The target is bacterial D,D-heptose 1,7-bisphosphate phosphatase.

Target sequence: MKRKAIFLDRDGTINPDPGYISNSDDFNLFDGVAESLAAIKKAGYLLILISNQSGIARKLITPEALDKIHEKLQKLLKPYDAEFDAIYFCPHHPDFPYEGITDCNCRKPKPGMILQAIKDWGIDPSLSYMAGDRDSDIKAGIKSSVEPVLISKSPSEKYPETRHFQNMQDFVKWLLSGTL

Starting nanobody, numbered sequentially along the chain: EVQLVESGGGLVQPGGSLRLSCAASGFTGSVITDEWVRQAPGKGLEWVSEIRVATDTTKYPQSVRGRFTISRDNAKNTLYLQMNSLRPEDTAVYYCAKWVLEITDDGGGIQRTVRGQGTLVTVSS

A model of the two together, with the target as the first chain:
């Protein structure tokens, strides 16, 4: 039996994006996000993080620092029973080789991380959503047959048909409107 | 598929000791941290110990510091929790957990928590 999932971008979607976060002490969630993620999980969705972390290839973030940021994310969510079921990240950038790779299948807008999570967790893409704050998130969703959702102040100029919300709380209110 | 199996729980009187074990099998990734967490009746999960694998650094919350010791035996692929000077408030189901990293063929990363089914520790006279 296939599962439903919410795929989420990290920076700019669940936490403020000041550029390259390199210290876990600087990582914090937007107000209300932990509660929103808890509601998503209570509704039976897997919660999967899908993020580009090109700061690793650019040597702005160490792998150890990223590990600590991901650990802090889960610690912030644990009291709400809202932990991510899995975190997928891409360390690559086309202009900065990382372990010999500049051309990967995982960097959004390519769908590689989403497709891998679909396989790993037995996810039905037609029951699932990819939520993020950038056009690359939208395109990654489209390419994986997962409906994209834009969470941003303004709709996308390139993808004007994309379902759009200004914040996570409004997305979750819409998502759960048929079950409450 | 990774499996974690806890053992060593049981009934013990206050002031007593127990040693919990966590056997890992099917592991194909690397471990970033090993942890023990517990859940007392009617309460949420509480973190009780951690080893960061890269540095062998251990951490404990104040509630167990000086009484609990986390350790690893890499030859046996086993994690331990030595619990001394046990108190009734230590009564809980104890779980081992691993924060793991897998690297895909295209160099992407996957991180998740793997947790066992737990072993019950009851501290009562």

All structures and binding changes described here were predicted by computation, and none was measured in the lab.

## Trial 1: E50S/G108R

Grafting E50S/G108R onto the starting design greatly loosened its predicted grip. Binder E50, in CDR2, had formed a salt bridge with target K75 while lying near the like-charged target E71. Binder G108, in CDR3, had only grazed the target. Losing the bridge or adding a long, charged side chain could have hurt, but the variant had no reliable pose and neither mutation was tested alone.

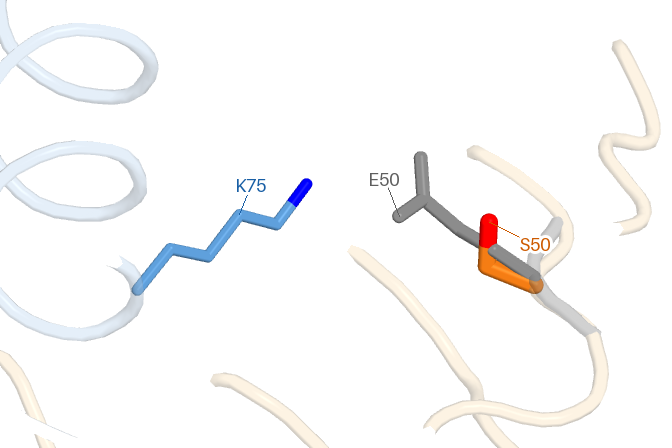
E50S overlaid on the earlier pose near target K75, with the old side chain gray, the new one orange and target residues blue. Only one of the repeated predictions is pictured each time, with dashes for its possible hydrogen bonds; the text counts only contacts that most of the models share.

## Trial 2: T33H/R112Y

The binder carrying T33H/R112Y was predicted to bind far less well than the starting design. In CDR1, T33 had brushed target E71, while R112 in CDR3 had rested against target A86. Both positions received aromatic rings, and without a dependable model of the complex the loss could not be assigned to either.

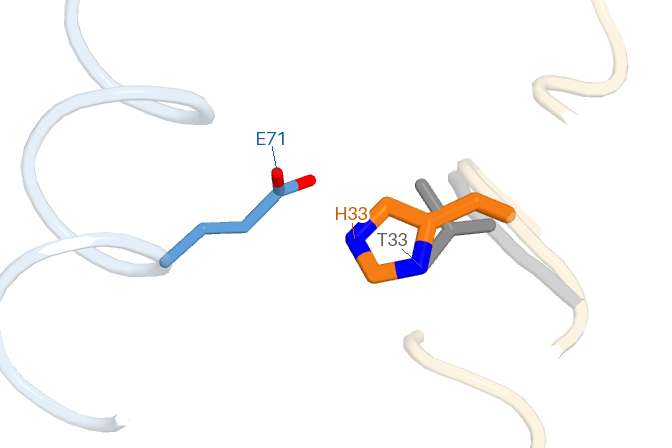
T33H overlaid on the earlier pose beside target E71.

## Trial 3: G107D

G107D ranked far below the starting design in predicted binding. Binder G107, in CDR3, had made only glancing contact with target P91, H92 and I101, so lost contacts explained little. The variant could not be placed with confidence. The loop may have needed glycine's small size or backbone freedom here.

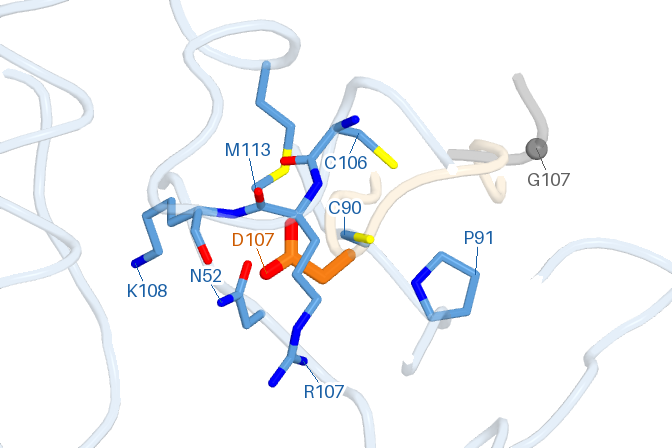
G107D on the earlier pose, near target P91, C106 and M113.

## Trial 4: T33R/Q111P

With T33R/Q111P in place, modelled binding fell far short of the starting design. Binder Q111, in CDR3, had hydrogen-bonded to target D67 and H70, lain against H70 and F89, and paired its backbone with that of target I87. Proline lacks both the side-chain amide and a backbone NH, which made it a plausible cause. However, no trustworthy pose emerged, and the new arginine near target E71 could not be excluded.

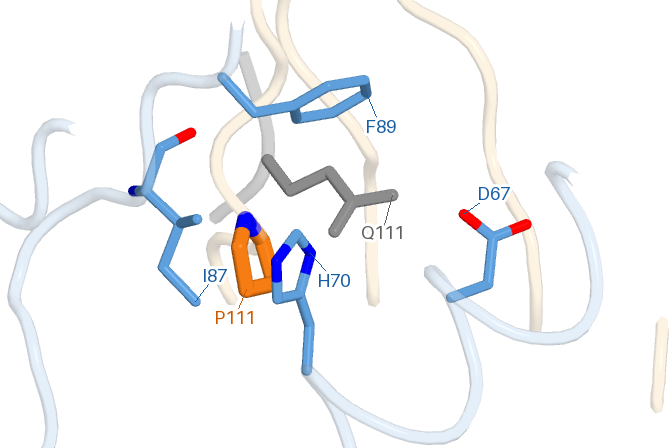
Q111P on the earlier pose, with target D67, H70, I87 and F89.

## Trial 5: G109P

When G109P was made, binding was predicted to be much poorer than in the starting design. Binder G109, in CDR3, had formed a backbone hydrogen bond with F89 in a target strand. Proline restricts the backbone and cannot donate such a bond, so it probably disrupted this pairing, although the pose was too uncertain to show it.

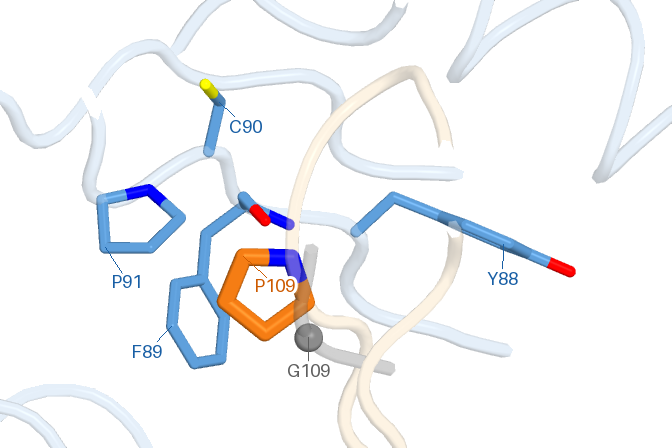
G109P on the earlier pose, alongside target Y88, F89, C90 and P91.

## Trial 6: G107L/G109Q

Adding G107L/G109Q to the starting design sharply weakened its computed hold. Larger side chains replaced both the binder glycine near target P91 and the one paired with target F89. Crowding or a change in loop shape was possible, but no reliable pose was available and the two effects could not be separated.

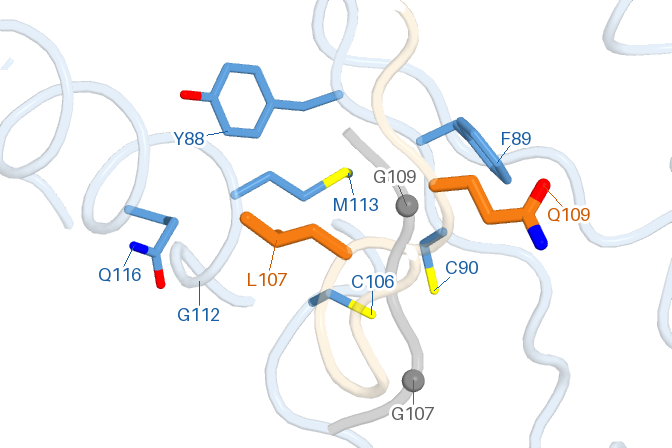
G107L/G109Q on the earlier pose, with target Y88, F89, C106 and M113.

## Trial 7: W99R/G109S

The W99R/G109S variant greatly underperformed the starting design in predicted binding and had no well-defined pose. Binder W99, in CDR3, had lain across target helix residues H70, E71 and Q74 and strand residue I87. A flexible, charged arginine may have been a poor substitute for that broad ring, though the serine could also have disturbed the pairing with target F89.

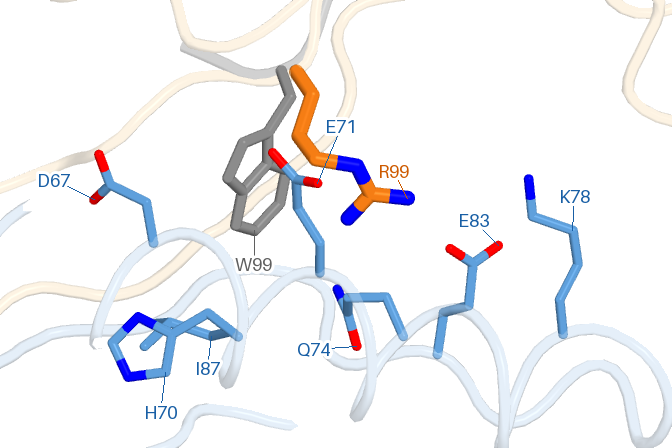
W99R on the earlier pose, facing target H70, E71, Q74 and I87.

## Trial 8: G107Q

G107Q stood below the starting design in predicted binding. The loss was smaller than with aspartate, but the binder's placement was again uncertain. Since a neutral side chain also hurt, charge alone seemed unlikely to explain the preference for glycine.

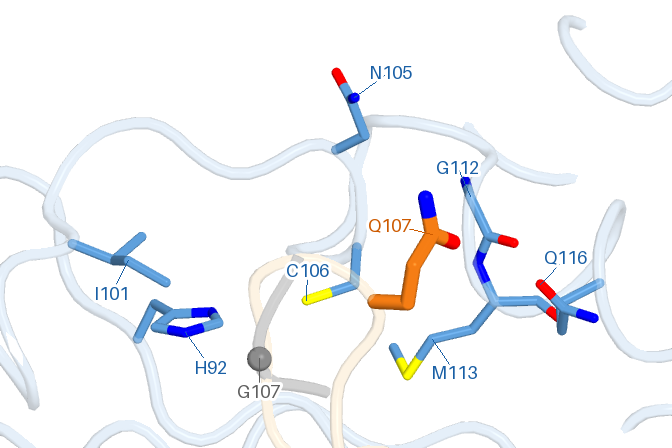
G107Q on the earlier pose, near target H92, I101 and C106.

## Trial 9: G109A

With G109A in place, the binder was predicted to roughly match the starting design. Alanine kept the backbone hydrogen bond to target F89 and added packing against it. Elsewhere, binder V37 met target K78 and binder W47 met target K75, while binder E35 approached the like-charged target E71. A methyl group apparently fitted without net benefit, and the starting design remained the best design so far.

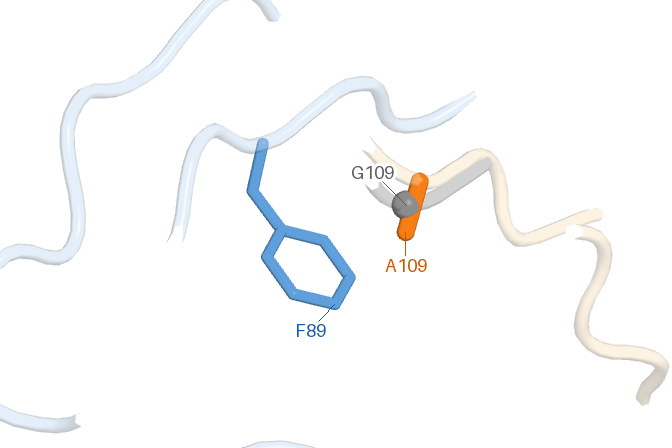
G109A beside target F89.

## Trial 10: G107W

When G107W was made, expected binding was poorer than in the best design so far, and the pose was unresolved. Acidic, neutral polar and aromatic replacements had now each lost to glycine. This suggested that binder G107 mattered more for loop shape or clearance than for its faint contacts.

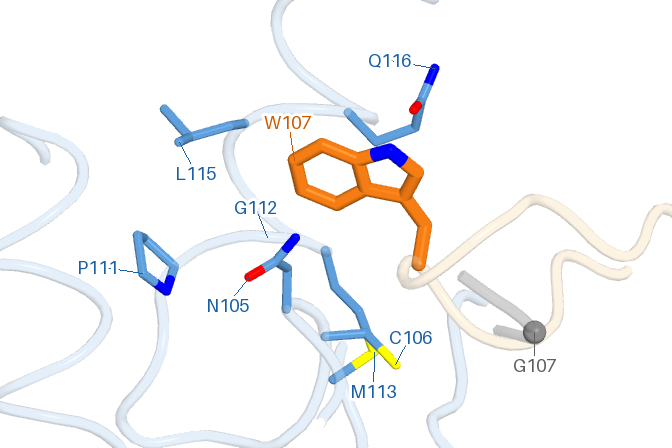
G107W on the earlier pose, near target C106, M113 and Q116.

## Trial 11: G108Y

Introducing G108Y loosened the predicted grip of the best design so far. Binder G108 had skimmed target F89, P91, H92 and C106. Tyrosine offered more surface for packing, but the model gave no dependable pose, so the contacts did not explain the loss.

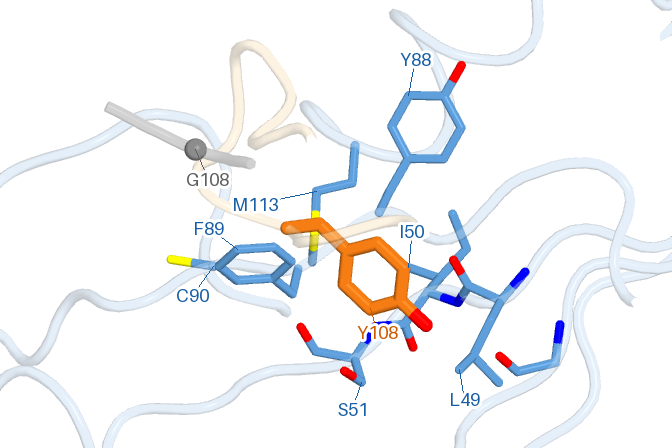
G108Y on the earlier pose, with target Y88, F89, C90 and M113.

## Trial 12: G108F

The binder carrying G108F far outperformed the best design so far in predicted binding. Where glycine had made little contact, phenylalanine settled against target Y88, C106, M113 and Q116. Binder W47 gained contact with target K78, and binder D106 lost its packing against target C106.

The ring appeared to fill a largely nonpolar patch. Tyrosine differs only by a hydroxyl, which may have been too bulky or too costly to bury there. G108F was carried forward.

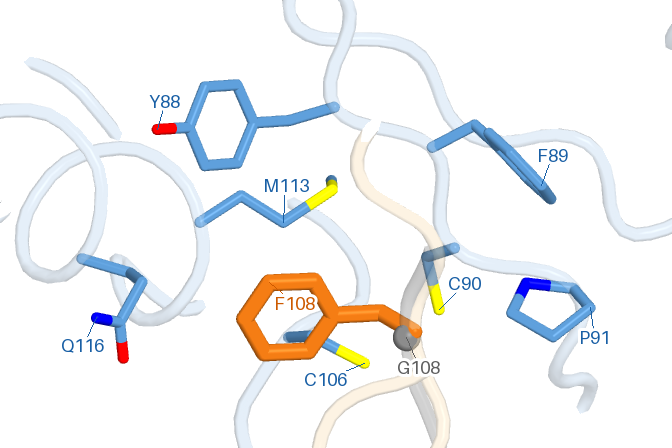
G108F among target Y88, C106, M113 and Q116.

## Trial 13: G109Q/R112L

G109Q/R112L ranked far behind the G108F design in computed binding, with no credible pose. Binder G109 had paired with target F89, and binder R112 had leaned on target A86. Both variants containing G109Q had now fared badly, which cast suspicion on the glutamine, though neither isolated it.

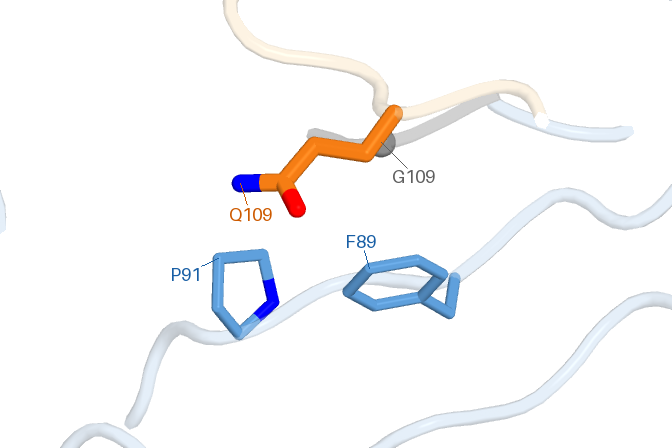
G109Q near target F89 and P91.

## Trial 14: G107D/Q111L

With G107D/Q111L in place, predicted binding dropped far below that of the best design so far. Leucine could not reproduce the side-chain hydrogen bonds from binder Q111 to target D67 and H70. However, G107D alone had already been very damaging, and the pose was unreliable, so the cost of Q111L remained unknown.

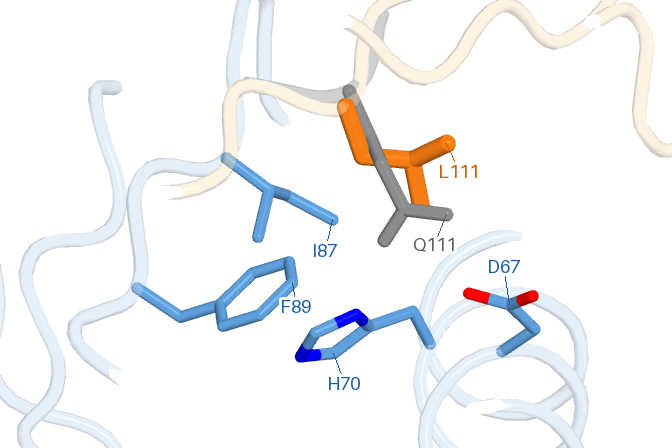
Q111L with target D67, H70, I87 and F89.

## Trial 15: T113P

When T113P was made, binding was predicted to be better than in the best design so far. This CDR3 position traded a faint contact with target E83 for equally faint ones with Q74, F84 and D85, while binder W99 lost its packing against target H70. These contacts did not explain the gain, though proline may have stiffened the end of the loop in a useful shape. T113P was kept alongside G108F.

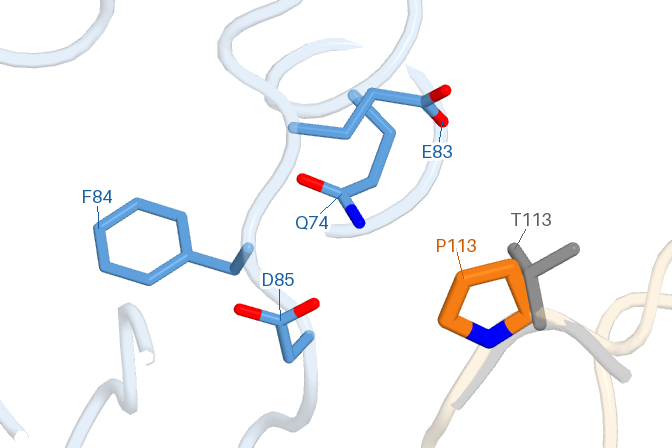
T113P near target Q74, E83, F84 and D85.

## Trial 16: W99F/R112T

Grafting W99F/R112T onto the best design so far improved its predicted grip. Binder W99 had rested on target Q74 and I87, whereas the smaller F99 lay along target H70, E71 and Q74. Binder T112 only brushed target D85 and A86, giving up arginine's closer contact with A86. Elsewhere, binder R52 gained a salt bridge to target E64, and binder R115 lost one to target E83.

Phenylalanine may have fitted the helix better, but neither mutation could be credited alone. Both were carried forward.

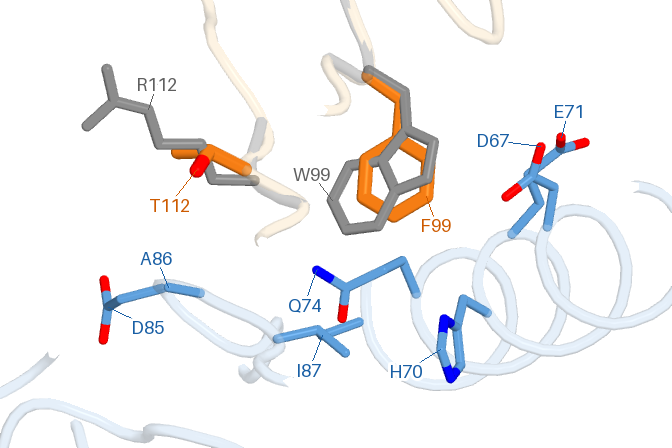
W99F/R112T with target H70, E71, Q74, D85 and A86.

## Trial 17: G109W

The binder carrying G109W underperformed the best design so far in modelled binding. Tryptophan kept the backbone hydrogen bond to target F89 and added packing against target P63, F89 and P91. However, binder L101 lost its contact with F89, and binder R52 lost its bridge to target E64. The large ring seemed to displace interactions worth more than those it made.

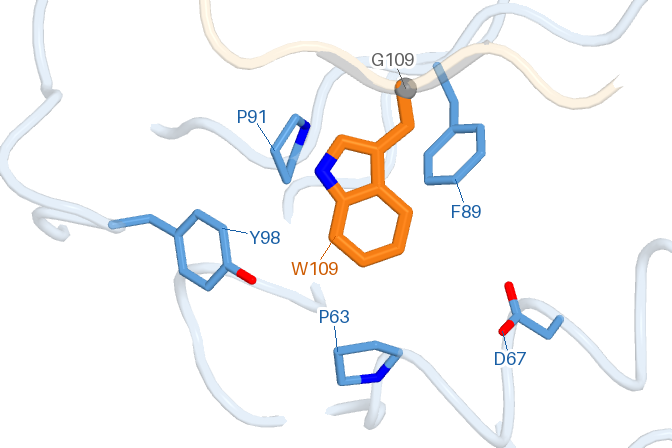
G109W beside target P63, F89 and P91.

## Trial 18: R52K

R52K placed below the best design so far in predicted binding. In CDR2, R52 had formed salt bridges with target E64 and E71 and lain against target K68 despite their like charges. Lysine retained only the E71 bridge, and a new hydrogen bond from binder T33 to target E71 apparently did not compensate. Arginine's broad charged group probably spanned the helix's acidic residues better.

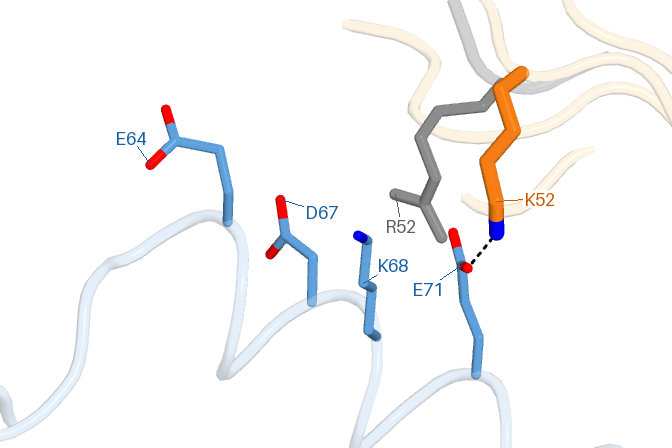
R52K facing target E64, D67, K68 and E71.

## What the predictions favored

The best design overall carried W99F/G108F/R112T/T113P and was predicted to bind far better than the starting design.

Final sequence: EVQLVESGGGLVQPGGSLRLSCAASGFTGSVITDEWVRQAPGKGLEWVSEIRVATDTTKYPQSVRGRFTISRDNAKNTLYLQMNSLRPEDTAVYYCAKFVLEITDDGFGIQTPVRGQGTLVTVSS

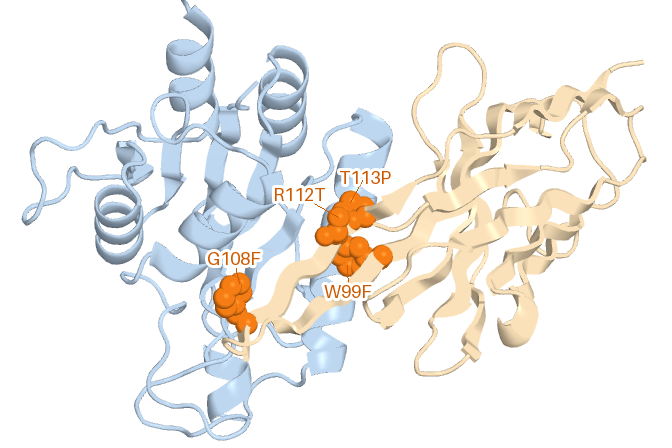
The whole final complex, with the target pale blue, the binder pale orange and side chains that differ from the start as orange spheres.

The predictions favored a CDR3 that paired its backbone with a target strand, through binder G109 to target F89 and binder Q111 to target I87. Glutamine at 111 also supplied polar contacts to target D67 and H70, while nonpolar binder L101 and I110 covered target F89 and Y88. The largest isolated gain came from phenylalanine at binder 108, against target Y88, C106, M113 and Q116. Proline at binder 113 also helped.

Along the target helix, the models preferred arginine at binder 52, reaching target E64 and E71, and phenylalanine at binder 99, tested only together with threonine at 112. Acidic binder E35 and E50 complemented target K78 and K75, although their separate value was not tested.

The predictions argued against replacing binder G107, against tyrosine at 108 and against lysine at 52. At binder 109 they favored glycine or alanine over proline or bulky tryptophan, even when the larger side chain added contacts.